# Minibinder substitutions against a bacterial S-adenosylmethionine tRNA ribosyltransferase

The target was a bacterial S-adenosylmethionine tRNA ribosyltransferase, or possibly one domain of it.

Target sequence: MNTTDDRIAETLLDLARSRDADSSFCPSDAARALNPDDWRPLLDRVRMVASRLQRDGLISVTQSGKAVDALSAKGPIRLSRPLH

Starting binder, a helical design of 88 residues: SIERLIRRLLAYGEAVNEWLVPQIYDERVEELKKKADKFVDLADALVRAEGRFSREEFEELIRMGKELREFVKRVKEKQKRLKEALAQ

The target site included a helical region bearing Asp29, Arg32, Trp39, Arg40 and Leu43, and strands bearing Thr62, Arg78 and Ser80. Loops supplied Ala21 to Ser24, Cys26, Gln63 to Lys66, Pro76 and Leu83.

Every structure and outcome here was computed, and none was measured. Each design was compared with the baseline, the best binder up to that point.

## 1. p.Glu30Tyr

Binder Glu30, in helix 2, formed a salt bridge with target Arg32. The predicted effect of p.Glu30Tyr on binding: a probable wash.

Tyr30 found no steady partner and the binder shifted. Some contacts were lost, while binder Asn17 reached target Arg78 and binder Val21 met target Ser28 and Arg32. Gains and losses may have cancelled. The starting binder remained the baseline.

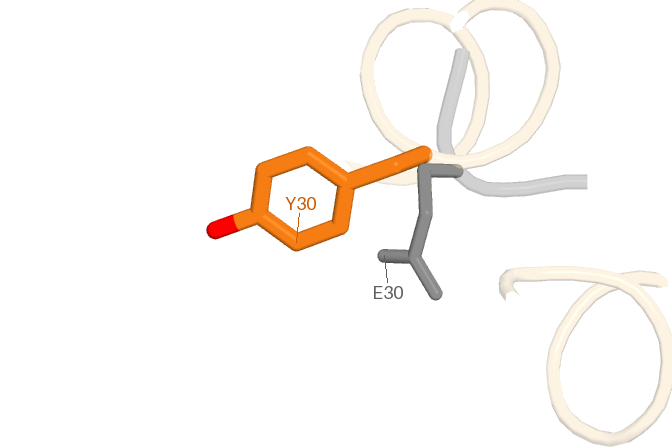
p.Glu30Tyr with the old binder laid onto the new pose, old side chain gray and new orange; target residues, otherwise blue, were too distant to draw. Each close-up shows one of several predicted models, with close polar atoms joined by dashes; some don't hold up in repeat predictions, and the text doesn't count them.

## 2. p.Pro22Glu and p.Ala45Lys

Binder Pro22, in helix 1, rested against target Trp39 and Leu43 and hydrogen-bonded through its backbone to Arg40. Binder Ala45, in helix 2, had no steady contact. With both substitutions introduced, binding was predicted to improve, and this design became the baseline.

Glu22 only grazed target Arg40, and Lys45 had no lasting partner. Arg40 now bonded to the backbone of binder Val21 and Gln23, leaving binder Ile24 and Tyr25. Removing the rigid proline may have let the helix end settle differently, but neither substitution was tested alone.

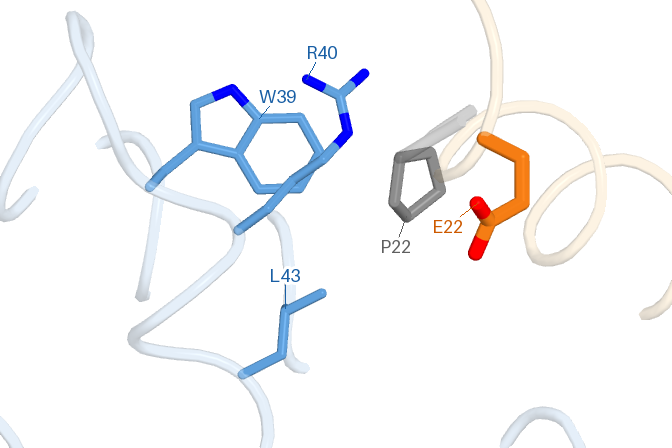
p.Pro22Glu with target Trp39, Arg40 and Leu43.

## 3. p.Asp41Leu

Binder Asp41, in helix 2, lay against target Ser23 and hydrogen-bonded to the backbone and side chain of Ser24. Under p.Asp41Leu, predicted affinity moved downward, and the baseline stood.

Leu41 merely brushed target Ser23, Ser24 and Arg78, and salt bridges elsewhere to target Asp22 and Arg78 disappeared. The serine loop probably needed a hydrogen-bonding side chain, which leucine lacks.

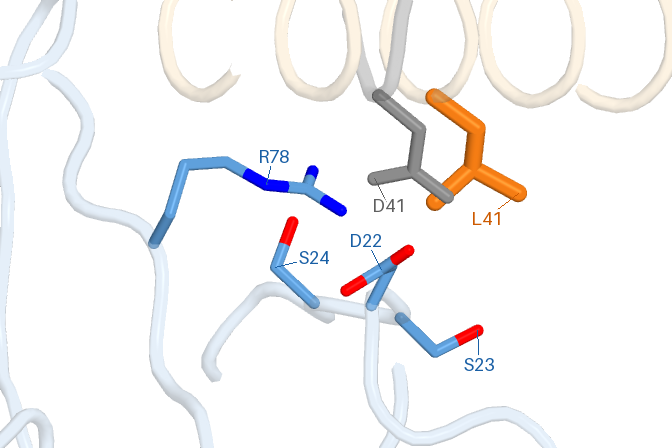
p.Asp41Leu with target Asp22, Ser23, Ser24 and Arg78.

## 4. p.Asn17Tyr

Binder Asn17, in helix 1, made only glancing contact with target Arg78. The modelled effect of p.Asn17Tyr: probable impairment, and a large one.

Tyr17 pressed against target Cys26 and hydrogen-bonded to Asp29. These added contacts did not explain the loss, though the ring may have been hard to accommodate. Asn17 was kept.

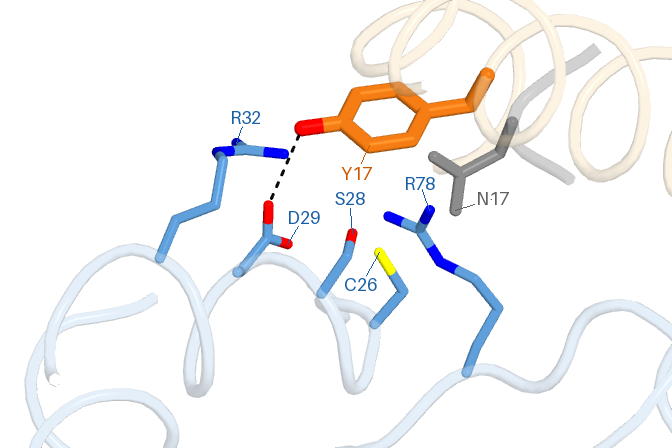
p.Asn17Tyr with target Cys26, Ser28, Asp29, Arg32 and Arg78.

## 5. p.Asp44Phe

In the baseline, binder Asp44 in helix 2 scarcely reached target Gly65. With p.Asp44Phe introduced, binding was expected to improve, and the substitution was carried forward.

Phe44 lay across target Asp22, Ser23, Ser24 and Ser80. Binder Lys45 also met target Asp22 and binder Arg48 met target Leu83, although binder Asp37 lost its salt bridge to target Arg78. The ring probably filled space between loop and strand while removing a negative charge near the acidic Asp22.

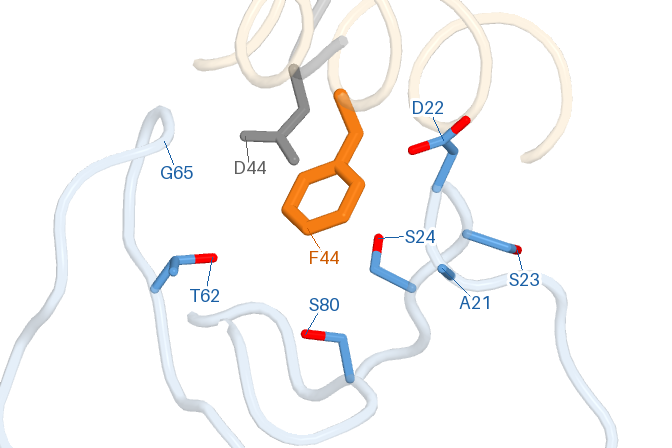
p.Asp44Phe with target Asp22, Ser23, Ser24, Gly65 and Ser80.

## 6. p.Arg7Tyr

Binder Arg7, in helix 1, hydrogen-bonded to the backbone of target Ser64 and leaned on Lys66. Under p.Arg7Tyr, computed affinity hardly moved, and the baseline was unchanged.

Tyr7 only skimmed target Ser64 and Gly65, suggesting that the arginine's contacts contributed little.

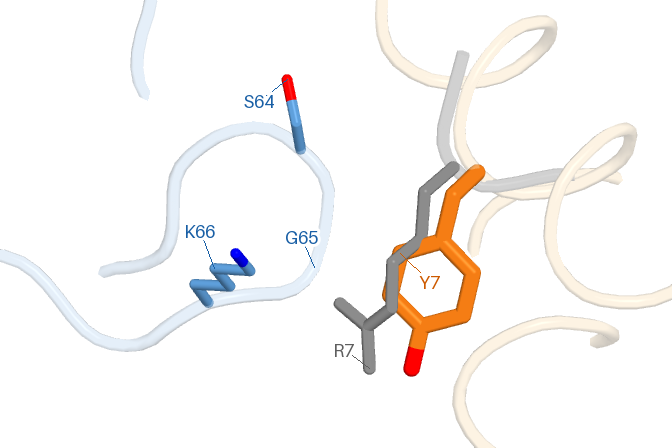
p.Arg7Tyr with target Ser64, Gly65 and Lys66.

## 7. p.Phe44Tyr

Binder Phe44 covered target Asp22, Ser23, Ser24 and Ser80. The prediction for p.Phe44Tyr: a probable wash.

Tyr44 kept the loop contacts and hydrogen-bonded to target Ser80. The shared ring probably did most of the work, with the new bond perhaps only repaying the cost of taking a hydroxyl out of water. Phe44 stayed.

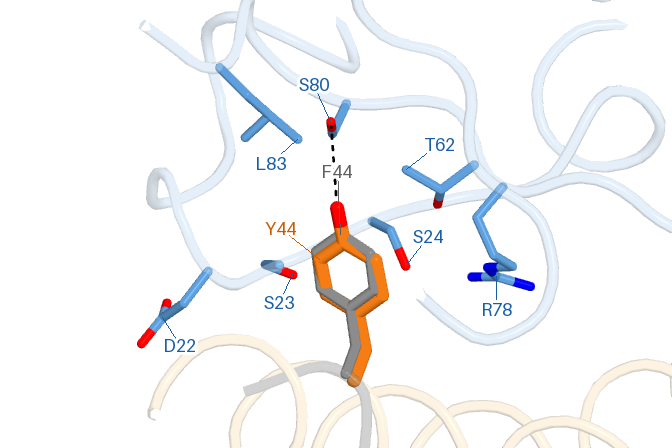
p.Phe44Tyr with target Asp22, Ser23, Ser24 and Ser80.

## 8. p.Arg7Asp

Binder Arg7 still touched target Lys66 and the Ser64 backbone. With p.Arg7Asp introduced, binding was predicted to weaken, so Arg7 remained.

Asp7 held no steady contact. Tyrosine had given up the same interactions without penalty, so the cause may have been aspartate's negative charge or its weak tendency to form helices.

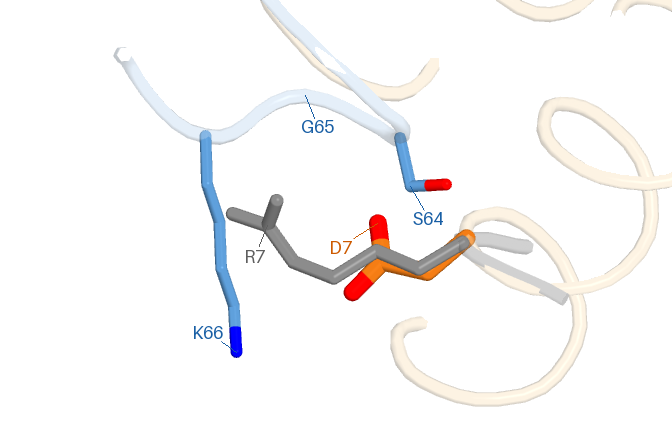
p.Arg7Asp with target Ser64, Gly65 and Lys66.

## 9. p.Glu14Arg and p.Leu20Ile

In helix 1, binder Glu14 hydrogen-bonded to the backbone and side chain of target Ser64 and lay against Pro76 and Arg78. Binder Leu20 grazed target Arg40. Under these substitutions, predicted affinity moved sharply downward, and both were dropped.

The binder could not be placed reliably on the target. A long, positive side chain beside target Arg78 was a plausible cause, but this design did not separate it from p.Leu20Ile.

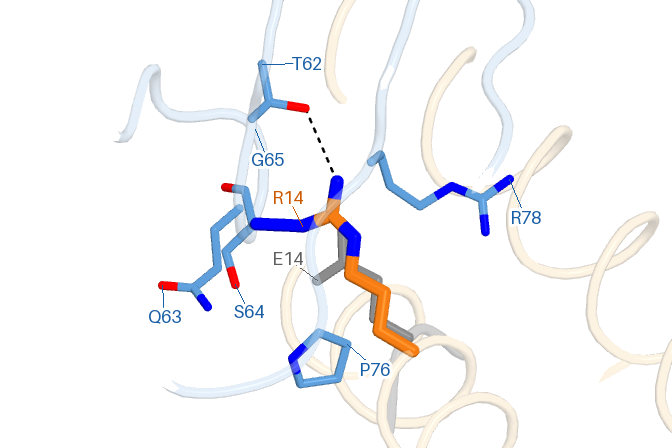
p.Glu14Arg with target Gln63, Ser64, Pro76 and Arg78.

## 10. p.Leu10Lys

Binder Leu10, in helix 1, sat against target Ser64. The computed effect of p.Leu10Lys: probable severe impairment.

Lys10 still touched Ser64, but binder Glu14 lost its bond to that residue's backbone and its contact with target Arg78. Salt bridges gained elsewhere did not compensate. The lysine, one helical turn away, may have drawn Glu14 out of position. Leu10 was retained.

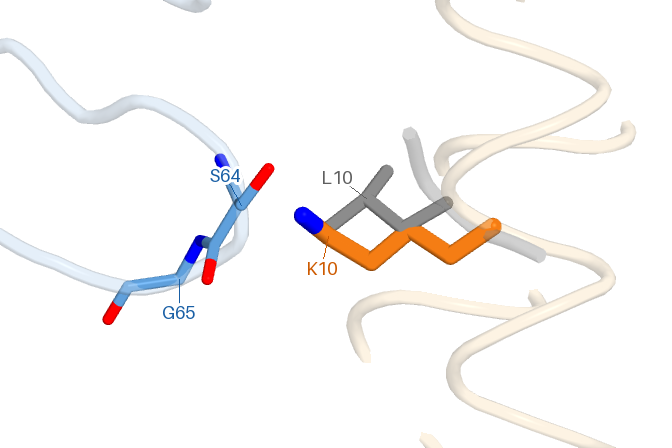
p.Leu10Lys with target Ser64 and Gly65.

## 11. p.Lys33Ala

Binder Lys33, in helix 2, formed a salt bridge with target Asp29 while lying near the like-charged Arg32. With p.Lys33Ala introduced, binding was expected to weaken greatly, and the baseline stood.

No dependable arrangement of the complex emerged. Alanine cannot pair with target Asp29, and its lack of charge may also have left repulsion between that residue and binder Asp37 unopposed.

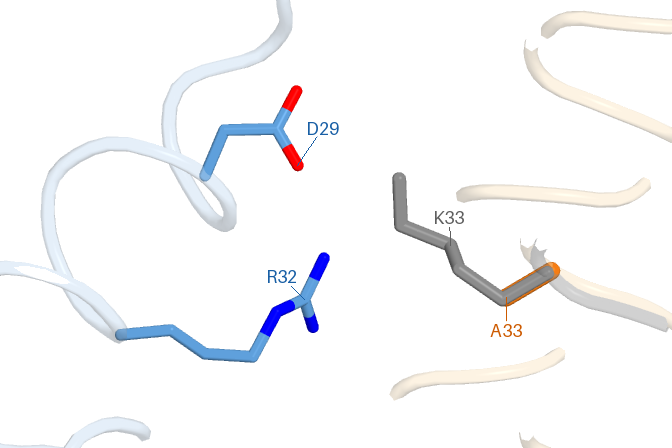
p.Lys33Ala laid onto the earlier design's pose, with target Asp29 and Arg32.

## 12. p.Arg7Met and p.Glu14Tyr

Binder Arg7 and Glu14 both hydrogen-bonded to target Ser64, the former also touching target Lys66 and the latter Pro76 and Arg78. Under this pair, modelled affinity fell steeply, and neither substitution was kept.

The binder's position became too uncertain to assign contacts. Because position 7 had tolerated an uncharged residue, losing the Glu14 carboxylate seemed the likelier cause, although it was not isolated here.

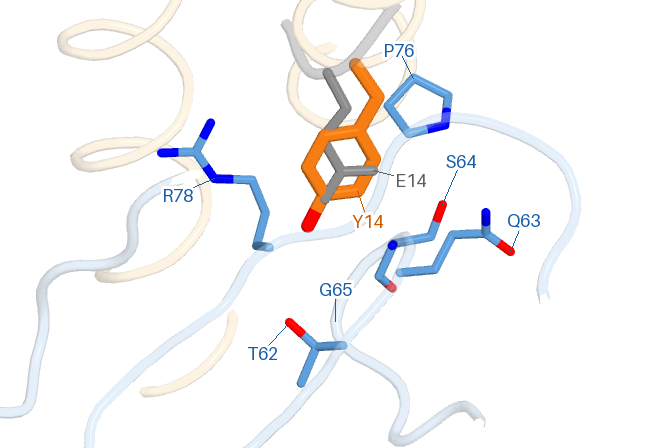
p.Glu14Tyr with target Gln63, Ser64, Pro76 and Arg78.

## 13. p.Glu14Asn

Binder Glu14, the partner of target Ser64, Pro76 and Arg78, was now changed alone. The prediction for p.Glu14Asn: probable impairment, by a wide margin.

Again the complex could not be modelled with confidence. Asparagine can form hydrogen bonds but is shorter and neutral. Together with the arginine and tyrosine designs, this suggested a need for glutamate's reach, its charge or both. Glu14 stayed.

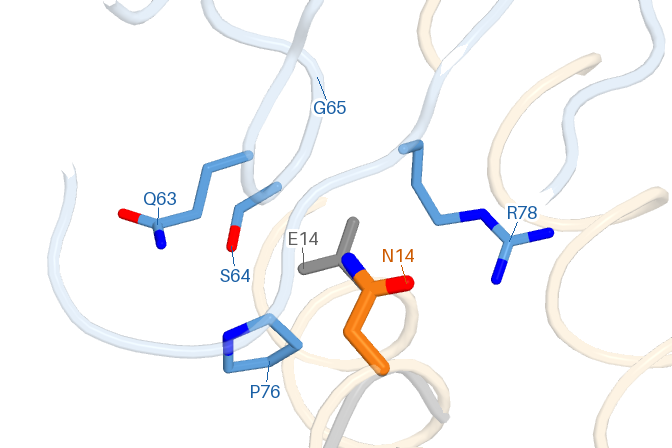
p.Glu14Asn laid onto the earlier design's pose, with target Ser64, Pro76 and Arg78.

## 14. p.Tyr25Asp

Binder Tyr25, in the loop between helices 1 and 2, had no steady target contact in the baseline. With p.Tyr25Asp introduced, binding was predicted to improve, giving a new baseline.

Asp25 formed a salt bridge with target Arg40, and binder Phe44 gained contact with target Arg78. The carboxylate probably helped by complementing Arg40, which had been held mainly by the binder's backbone.

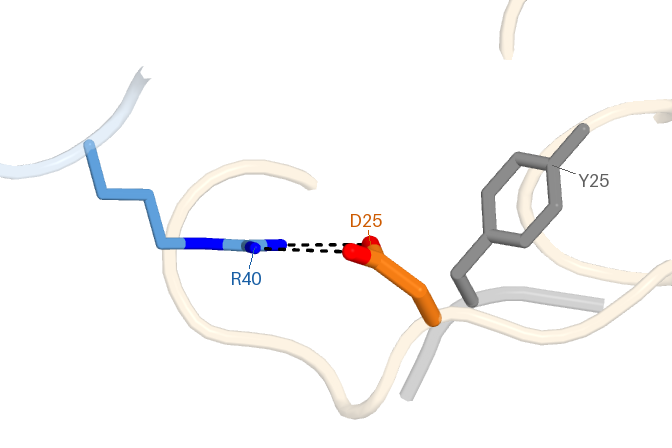
p.Tyr25Asp with target Arg40.

## 15. p.Val21Arg and p.Lys33Arg

Binder Val21, in helix 1, nestled against target Trp39 and Leu43, with its backbone bonded to Arg40. Binder Lys33 paired with target Asp29 and touched Arg32. Under these substitutions, predicted affinity moved far downward, and both were discarded.

Arg21 kept target Trp39 and Arg40 but lost Leu43. Arg33 lost the salt bridge yet stayed beside the positive target Arg32, so charge alone apparently did not secure the pairing. Either substitution could have caused the drop.

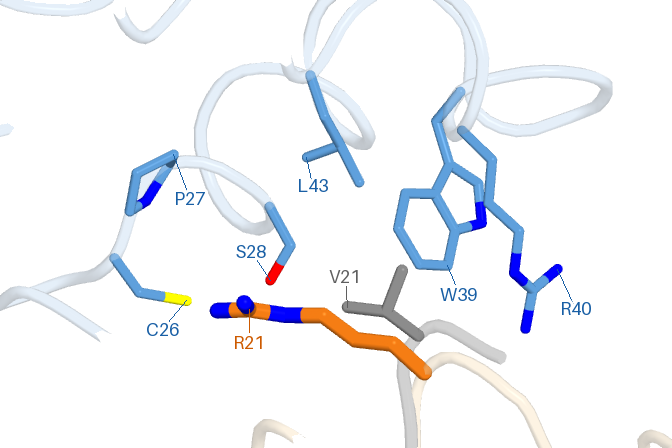
p.Val21Arg with target Ser28, Trp39, Arg40 and Leu43.

## 16. p.Ala11Ser and p.Lys45Glu

Binder Ala11, in helix 1, lightly touched target Ser64, and binder Lys45 rested on target Asp22. The modelled effect of the pair: probable severe impairment.

Ser11 remained a marginal contact, while Glu45 put negative charge against target Asp22. Binder Asp41 lost its bond to target Ser23, and binder Asp25 its bridge to target Arg40. Repulsion was a reasonable explanation, though a role for Ser11 could not be excluded. The baseline stood.

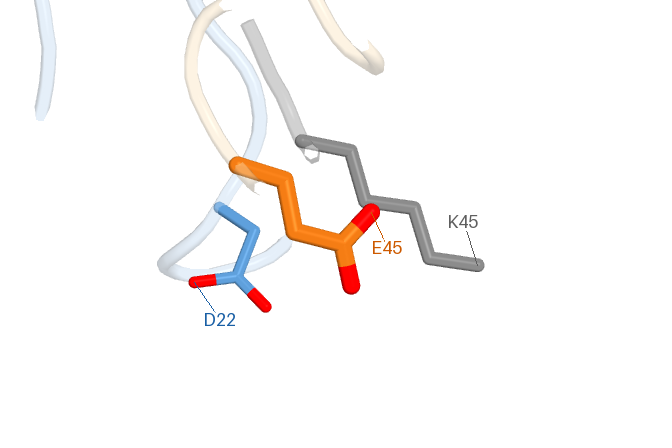
p.Lys45Glu with target Asp22.

## 17. p.Arg48Glu and p.Glu60Lys

Binder Arg48, in helix 2, hydrogen-bonded to target Ser80 and the Ala21 backbone and lay against Leu83. Binder Glu60, in helix 3, had no steady contact. With both substitutions introduced, binding was expected to weaken, and neither was retained.

Glu48 only brushed target Gly65 and Leu83, and Lys60 found no partner. The loss of arginine's long, hydrogen-bond-donating side chain was the likelier cause, but was not tested separately.

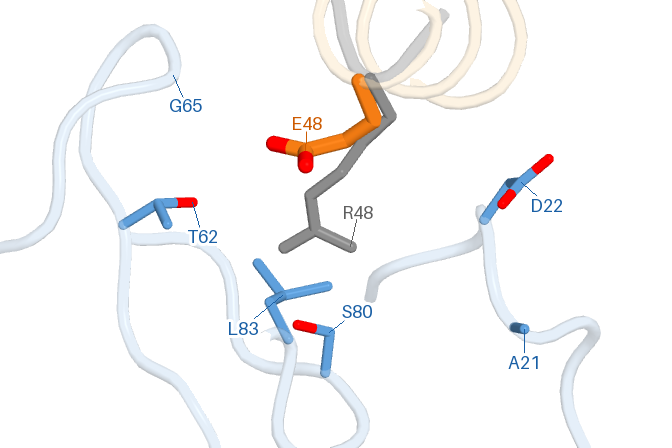
p.Arg48Glu with target Ala21, Asp22, Gly65, Ser80 and Leu83.

## 18. p.Phe44Tyr

In the baseline carrying Asp25, binder Phe44 touched target Asp22, Ser23, Ser24, Arg78 and Ser80. Under p.Phe44Tyr, computed affinity stayed about level, and Phe44 was kept.

Tyr44 held the loop but not target Arg78 or Ser80, and binder Arg48 lost its bond to target Ala21. Ring contact with the loop, common to both residues, probably mattered most.

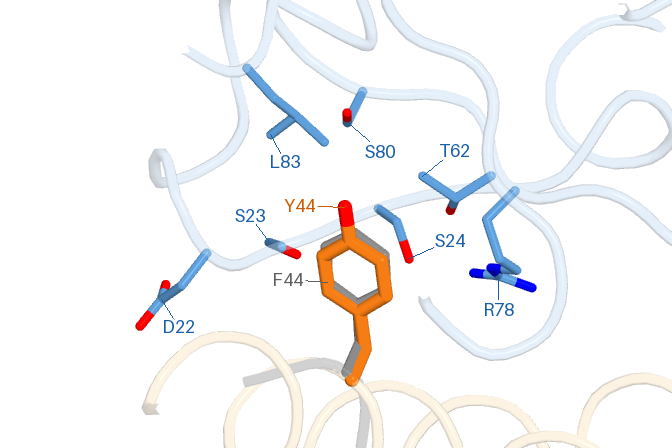
p.Phe44Tyr with target Asp22, Ser23, Ser24, Arg78 and Ser80.

## 19. p.Gln23Tyr

Binder Gln23, in the loop after helix 1, hydrogen-bonded through its backbone to target Arg40. The prediction for p.Gln23Tyr: probable impairment.

Tyr23 made only faint contact with Arg40, and packing elsewhere against target Arg32 and Arg78 was lost. The bulky ring may have altered how the loop presented its backbone. Gln23 stayed.

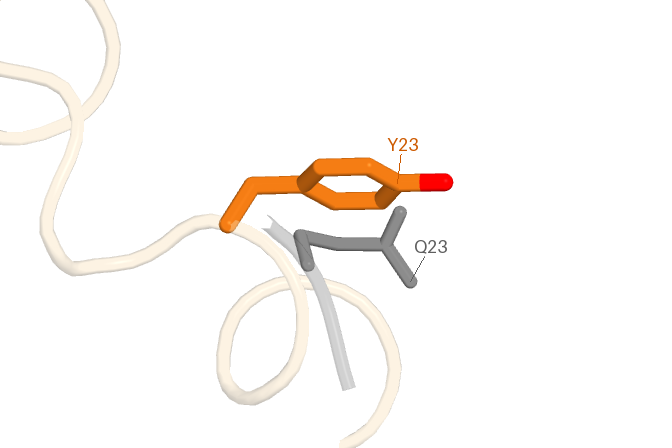
p.Gln23Tyr, with no target residue close enough to draw.

## The best design

The best binder was design 14, which carried p.Pro22Glu, p.Tyr25Asp, p.Asp44Phe and p.Ala45Lys. It was predicted to bind far better than the starting binder, with a confidently modelled interface.

Final sequence: SIERLIRRLLAYGEAVNEWLVEQIDDERVEELKKKADKFVDLAFKLVRAEGRFSREEFEELIRMGKELREFVKRVKEKQKRLKEALAQ

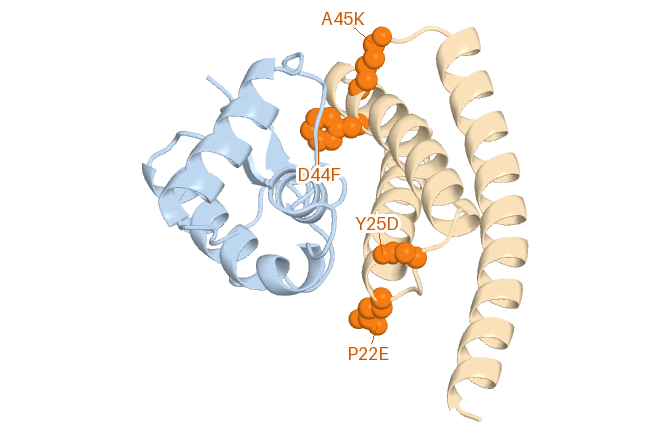
The whole final complex, target pale blue and binder pale orange, with side chains that differ from the start as orange spheres.

## What the target wanted from a binder

On binder helix 1, the predictions favored glutamate at position 14 to hydrogen-bond with target Ser64, leucine beside it at 10, and a compact nonpolar valine at 21 against target Trp39 and Leu43. In the following loop, they favored glutamine at 23 and aspartate at 25, holding target Arg40 by backbone bonding and charge.

On helix 2, they favored lysine at 33 opposite target Asp29, a hydrogen-bonding aspartate at 41, and an aromatic ring, phenylalanine or tyrosine, at 44 against the target loop from Asp22 to Ser24. Arginine at 48 extended this face to target Ala21, Ser80 and Leu83. Support for binder Val21, Glu22, Lys45 and Arg48 came only from paired substitutions and was less certain.

The predictions argued against replacing binder Glu14 or Lys33, and against aspartate at 7, lysine at 10, tyrosine at 17 or 23, and leucine at 41. More tentatively, they disfavored arginine at 21 and acidic side chains at 45 and 48.